Researcher: The target is a bacterial hydroxypyruvate reductase 2. Its sequence is: MSELRPEILVVAPLPVWLQEPWQTDFLCHDWVRADDREALVATVAPRIRGVVNHAIGVLDEALLARLPALEIVSCFGVGYDGVPLEYCHQRGLRVTNTPDVLTDDTADIAVALTLMLCRDLLNASRHVLSGAWPGGPAPLATALKGKRVGILGLGRIGRAIARRLEAFGCRLAYYGRQRQDVAYAFEPSLLQLARDSDVLVVACPGGAATHHLVDADVLAALGSKGWLVNIARGSVVDEVALIEALREGLLRGAGLDVYENEPQVPEALLAQPNVVLLPHVGSATRETRLAMSLGVLANLRAHFAGEPLPTPVPGC

The starting minibinder is: MKDYYYDKEFQKEVYKEANKEFKEFLKSLNPSVVNSDDPDIKELVSELRSFYLEYYLEVVIEELENE

Structure prediction before any mutation:
Amino acid sequence: MSELRPEILVVAPLPVWLQEPWQTDFLCHDWVRADDREALVATVAPRIRGVVNHAIGVLDEALLARLPALEIVSCFGVGYDGVPLEYCHQRGLRVTNTPDVLTDDTADIAVALTLMLCRDLLNASRHVLSGAWPGGPAPLATALKGKRVGILGLGRIGRAIARRLEAFGCRLAYYGRQRQDVAYAFEPSLLQLARDSDVLVVACPGGAATHHLVDADVLAALGSKGWLVNIARGSVVDEVALIEALREGLLRGAGLDVYENEPQVPEALLAQPNVVLLPHVGSATRETRLAMSLGVLANLRAHFAGEPLPTPVPGC
Amino acid sequence: MKDYYYDKEFQKEVYKEANKEFKEFLKSLNPSVVNSDDPDIKELVSELRSFYLEYYLEVVIEELENE
């Protein structure tokens, strides 16, 4: 009875190994690989009960309207900006994502950037690779132990970063919408958090409320001996102000995994000697990709078993 | 076959073609989202590109290993 496996339309560009965990429970139709996507949809539309998407782009209202039996949209990843949520809510569709699977890998990158800045590891590695080491040692760097670390945004990722840096002997403080029941010092002023920090780590979400929250004044408060680390969203930091602060020596350095206009990085930022720049790799591990796939599976299984969804999108 | 995953020159050549295919893939997506000037949306499009290139590389390697 082929009716026992709910039929899923996969509109995210996912390799086979990421879709394979779903195949026991579900009949998956790969829209991305289809020779004729219109013909595929026309053929399978009456039977599609679930859609798996990436956060953006493919999943629009017009496609969903062609799927009369649709019950659930499961996002591969955290983002759901491209999901027409109002339409989904009005139609009674359940919407899920995979928010928790990225936390450890992203926190690891924040710590890596912090270490690379403090210990000057990129320069130390180049010292060996260039053949300079026989001529003399690399310059002394700065210890991470005892450093004051300000966390901008103490959500799941921010707490994971704080926990890691605490083990390094750092002193943690944070800024956020409200005080939390944690051992770390709460600073109700972002300027004061920056002033009191050796390293400011950006871990808050993007959006209008956080756009350019780290501006020239915040960077000046962090000061010429301070480092900025951003693993959250490029839009949180005023990139022009950051470039100017680095050029003028008003900030000691920056470690970045995100940028305002990815994958384009301003030449002026690339030219700075006191940066560590990564290509948005906070979640780029095979283990995290598999965890995202298993998160999709868990939400689909729960839905079709009539159980509570593990990770519904808010209001869904 | 692990050599393909560590061969930077092979990957560069695959990514050149993958980027052309991604541009065509983008044309099939919702233009109002893909062409947005919102930096958060542009960042998400960049993430989609990375997923697509990863996918494309794995498909190419799979095809070579099945020959």

What is the site like?

Modeller: Target loops offer a largely nonpolar surface around P13, L14, P15, I56 and V58, alongside W31, V32, H54 and F76. Charged residues include R37, R233, E262 and R289. The binder meets it mostly with its second helix. Every structure and binding verdict here is computed, not measured.

Researcher: Would the E58F variant bind less well than the starting design, our first reference?

Modeller: Yes, far less well in the prediction. Binder E58 lies against target P15 and hydrogen-bonds to W17. Phenylalanine cannot accept that bond and adds bulk, which may be why no reliable pose emerges.

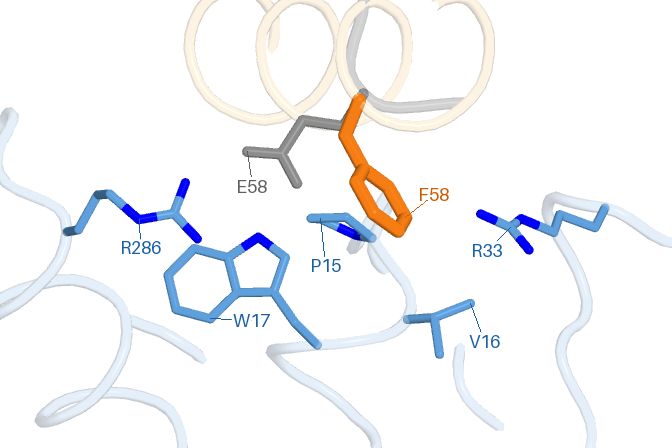
E58F overlaid on the earlier pose near target P15, W17 and R286, with the old side chain gray, the new orange and target residues blue. In every panel, a dashed line is a polar contact in that particular model; only those that persist from model to model count as bonds in the text.

Researcher: Rank L48V against the reference: which binds more strongly?

Modeller: The reference, as modelled. Binder L48 rests on target P13, H54 and I56. The variant's placement is uncertain, but valine may be too short to reach them.

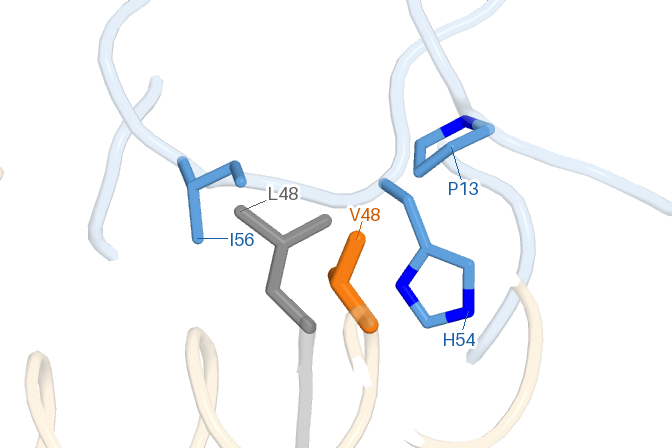
L48V beside target P13, H54 and I56.

Researcher: Do D40E, E47L and E58Q together weaken the interaction?

Modeller: Yes, the predicted loss is large, with no dependable pose. In the reference, binder D40 hydrogen-bonds to target S235 and the G207 backbone, E47 pairs with target R233 and bonds to H280, and E58 bonds to W17. Several polar contacts are at stake, so no single swap can be blamed.

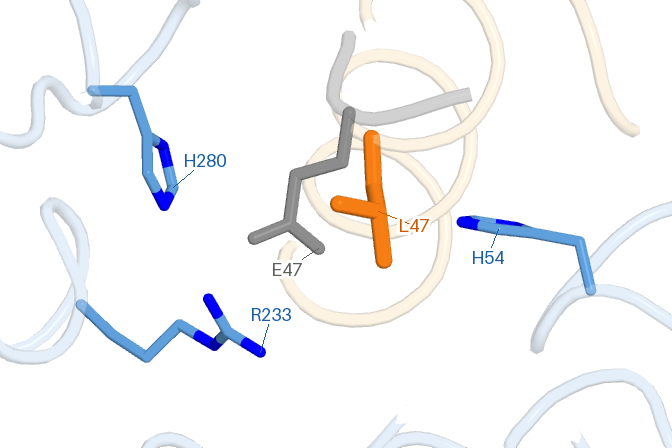
E47L overlaid on the earlier pose near target H54, R233 and H280.

Researcher: Which way does affinity move with R49K, Y55Q and E62R?

Modeller: Sharply downward in the model, which cannot place the binder reliably. Binder R49 and E62 only graze the target, whereas Y55 covers target P13, L14, P15, V32 and R33. Losing that ring is a plausible cause, though not isolated.

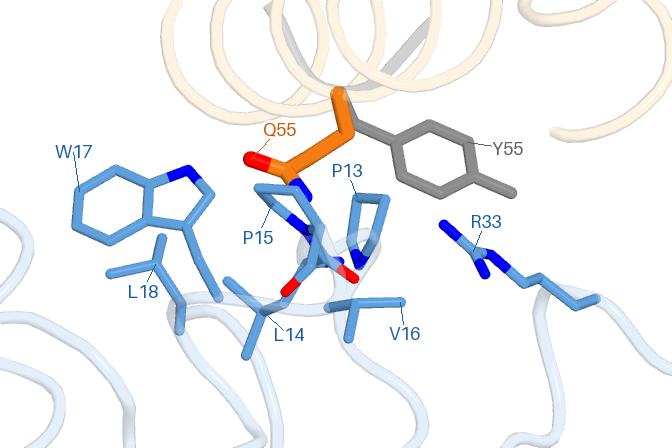
Y55Q overlaid on the earlier pose near target P13, L14, P15 and R33.

Researcher: Would K42Q, F51I and Y55R bind less well?

Modeller: Yes, much less well by prediction, and the pose is unresolved. Binder K42 has no lasting contact, but F51 sits against target H54, F76 and R289. Its ring and that of Y55 go together, so I suspect lost packing.

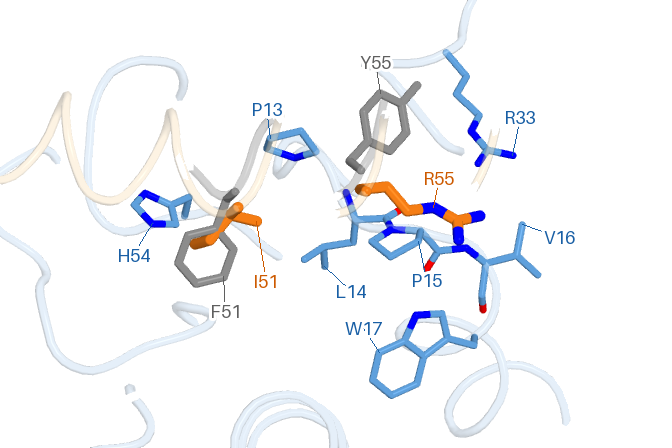
Y55R and F51I overlaid on the earlier pose near target P13, P15, R33 and H54.

Researcher: How does L48Y rank against the reference?

Modeller: They look equivalent in the model. Tyrosine keeps leucine's contacts with target P13, H54 and I56. Given the valine result, this spot seems to need reach and to tolerate extra bulk. The reference keeps L48.

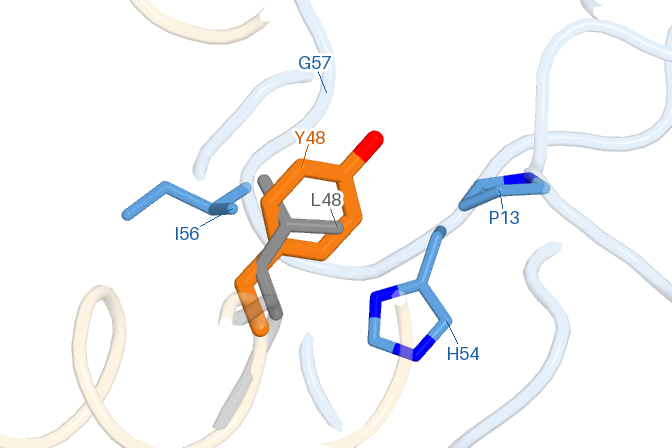
L48Y beside target P13, H54, I56 and G57.

Researcher: Do F25Y, Y55Q and E58Q weaken the interaction?

Modeller: Yes, greatly, the prediction says, leaving no trustworthy pose. Binder F25 lies on target W31, V32 and R37, and tyrosine retains a ring there. The glutamines remove Y55's ring and E58's charge near target P15. Both appeared in earlier losing variants, so they are the likelier suspects.

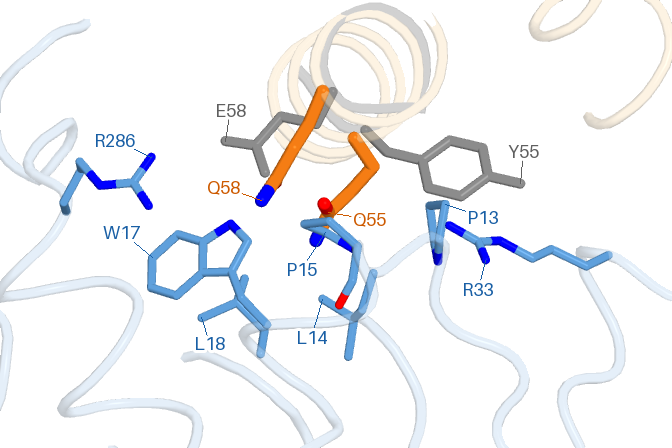
Y55Q and E58Q overlaid on the earlier pose near target P15, W17, R33 and R286.

Researcher: Where does affinity go with S46I, R49L and Y52F?

Modeller: Far down, as computed, without a settled pose. Binder S46 touches target E262, R49 skims P263, and Y52 rests on P13. All three become more hydrophobic. Isoleucine may suit the acidic E262 poorly, but the effects cannot be separated.

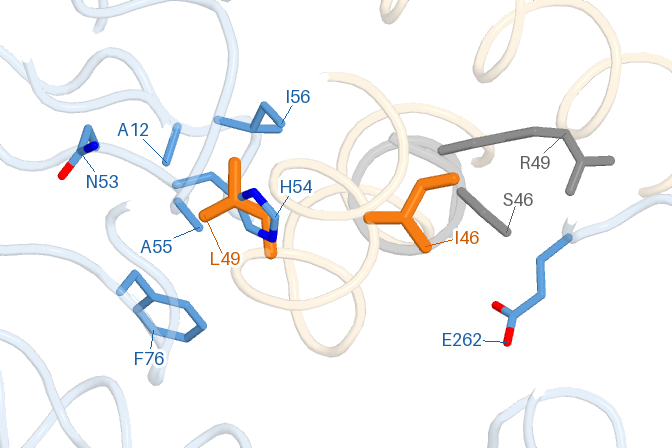
S46I and R49L overlaid on the earlier pose, with target H54, I56, F76 and E262.

Researcher: Would E54Q bind less well?

Modeller: No, it is predicted to bind better. Binder E54's salt bridge with target R289 becomes a hydrogen bond, so that arginine apparently accepts a neutral partner. Elsewhere, binder N30 gains a bond to the target V58 backbone, while E43 loses its bridge to target R233. The gain may come from these wider shifts. This variant becomes the reference.

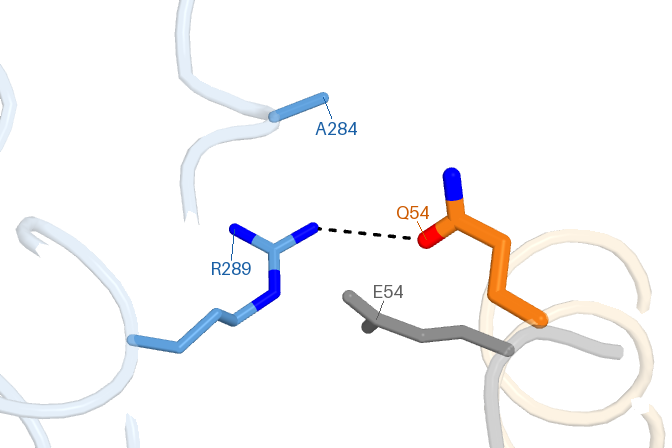
E54Q beside target A284 and R289.

Researcher: Which binds more strongly, L44V or the new reference?

Modeller: Neither, in the prediction. Binder L44 touches target V58 and D81, while valine touches I56 instead, perhaps an even trade. L44 stays.

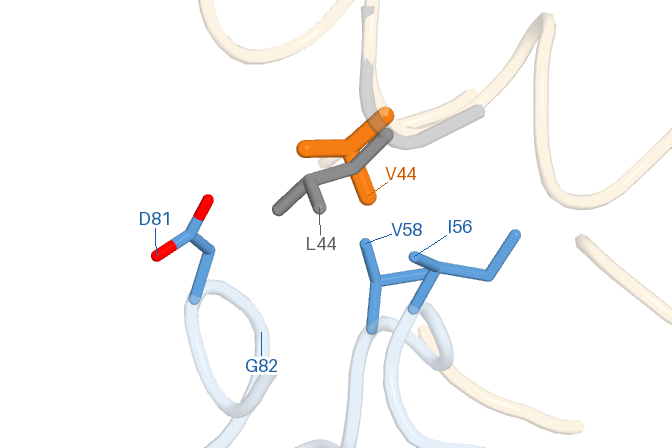
L44V beside target I56, V58 and D81.

Researcher: Does F51A weaken the interaction?

Modeller: No, the modelled interaction is essentially unaffected. Binder F51 contacts target P13, L14, H54, F76 and R289, while alanine keeps only H54. Binder E58 also loses its salt bridge to target R286. The contacts don't explain this tolerance, but the ring seems dispensable here. The reference keeps F51.

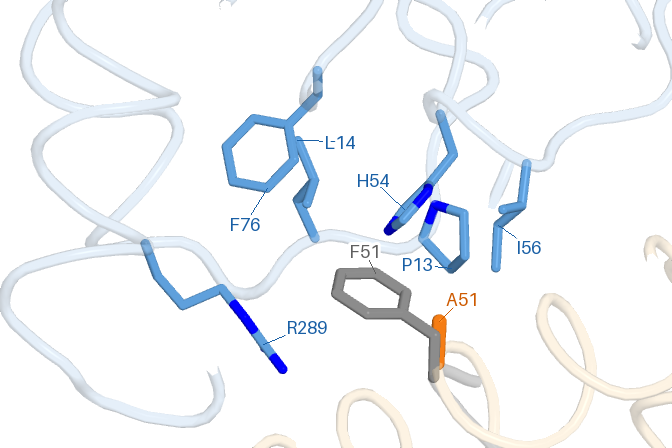
F51A beside target P13, L14, H54, F76 and R289.

Researcher: Which way does affinity move with E24N, S46P and F51G?

Modeller: Steeply downward by prediction, with the pose in doubt. Binder E24 hardly meets target R37, while S46 bonds to the target E262 backbone. Proline and glycine both tend to destabilize helices. Since alanine is tolerated at binder position 51, a disturbed second helix seems likelier than the lost ring alone.

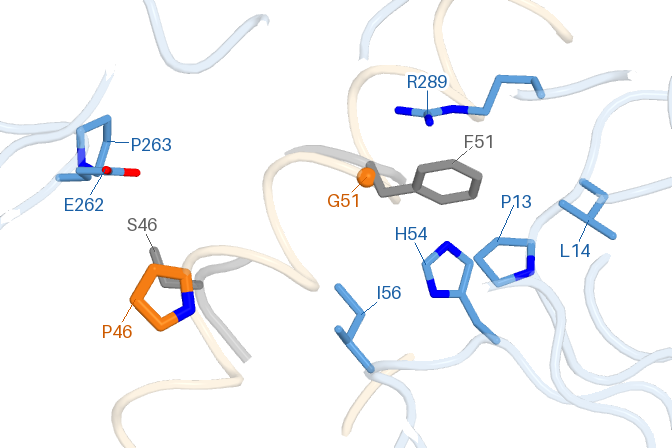
F51G and S46P beside target P13, H54, E262 and R289.

Researcher: Would L44R bind less well?

Modeller: No, it should bind better, according to the model. Arginine keeps leucine's contact with target V58 and drops the one with D81. A positive charge might suit that acidic neighbourhood, but no salt bridge appears, so the contacts leave the gain unexplained. R44 joins Q54 in the reference.

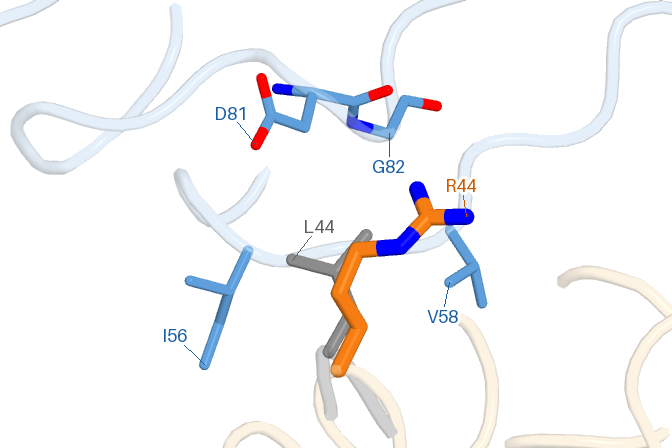
L44R beside target I56, V58 and D81.

Researcher: Rank E47L alone against that reference.

Modeller: Their predicted binding is about equal. Binder E47 touches target I56 and pairs with R233, but sits near the like-charged E262. Leucine contacts I56 and E262, so losing the bridge may be offset by losing the repulsion. E47 stays.

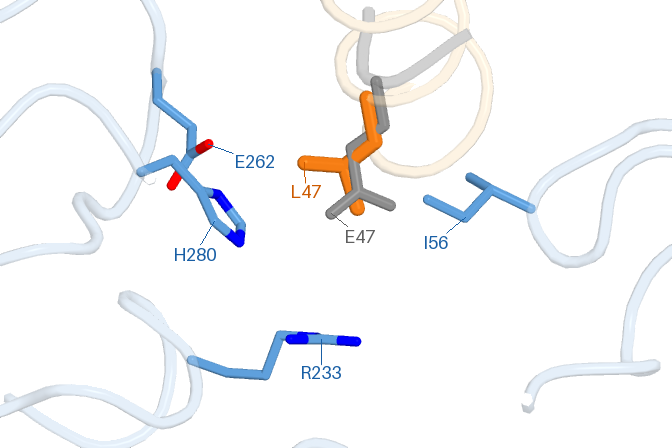
E47L beside target I56, R233, E262 and H280.

Researcher: Do F25Y, S28D and Y56R weaken the interaction?

Modeller: No, the predicted interaction tightens. Binder Y25 keeps the ring's packing on target P13, W31, V32 and R37 and adds a hydrogen bond to the V11 backbone. Binder D28 stays against target W31, as serine did, and gains a salt bridge to R37. Binder position 56 makes no lasting contact either way. The new polar contacts plausibly help, though neither is isolated. All three swaps carry forward.

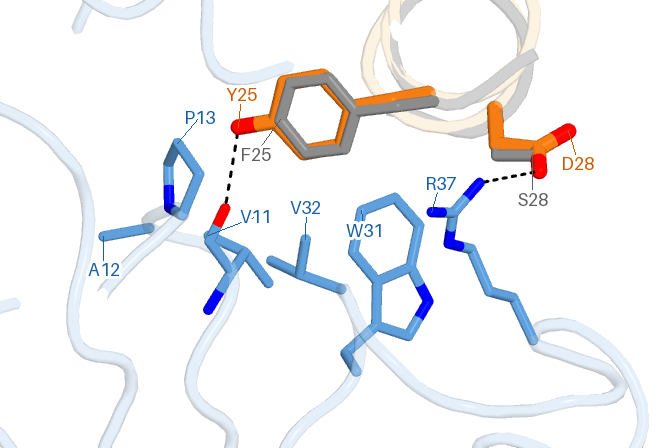
F25Y and S28D beside target V11, W31, V32 and R37.

Researcher: Which way does affinity move with Y52K?

Modeller: Downward, by a large computed margin. Lysine still touches target P13, but a flexible, charged chain probably covers proline less well than a ring. Despite some gains, including binder E43's bridge to target R233, binder Y55, V59 and E63 lose contacts with target V32, P15 and R33 respectively. Y52 stays.

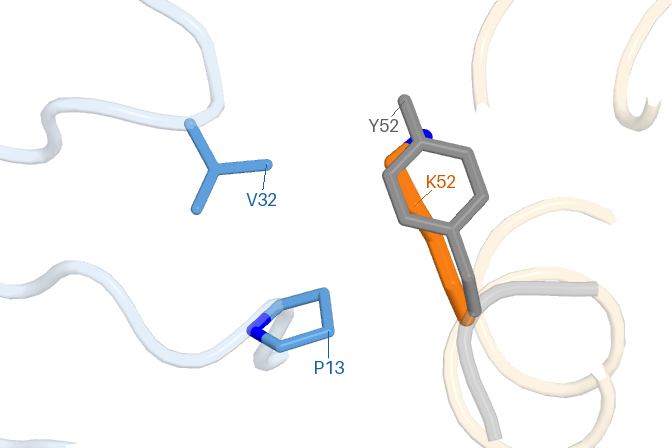
Y52K beside target P13 and V32.

Researcher: Which design is best overall?

Modeller: The one with F25Y, S28D, L44R, E54Q and Y56R. It is predicted to bind far better than the start, with a confidently modelled interface. Its sequence is: MKDYYYDKEFQKEVYKEANKEFKEYLKDLNPSVVNSDDPDIKERVSELRSFYLQYRLEVVIEELENE

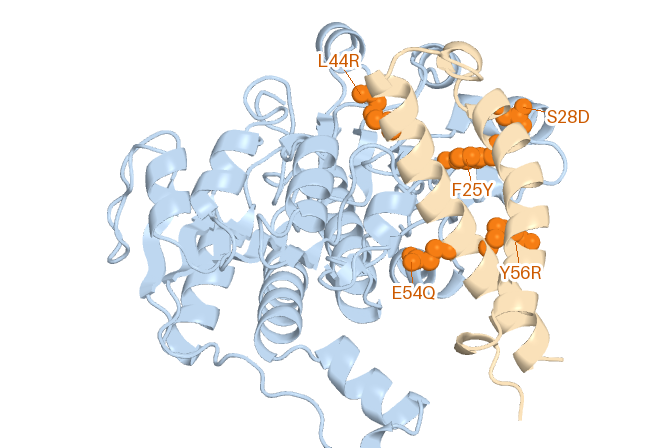
The final complex, with the target pale blue, the binder pale orange and side chains changed from the start as orange spheres.

Researcher: So what does this target want from a binder?

Modeller: The predictions favor rings over the target's P13 to P15 loop and W31 and V32: binder Y25, Y52 and Y55, although Y55 only changes alongside other swaps. Binder position 48 suits leucine or tyrosine. Around that core, they favor binder E58 by target W17 and R286, neutral Q54 by target R289, and probably D28 by target R37. Arginine is preferred at binder position 44, for unclear reasons, while 47 accepts leucine and 51 alanine.

They argue against binder F58, V48 and K52 and, on the weaker evidence of combined swaps, against replacing Y55's ring or putting proline and glycine into the second helix.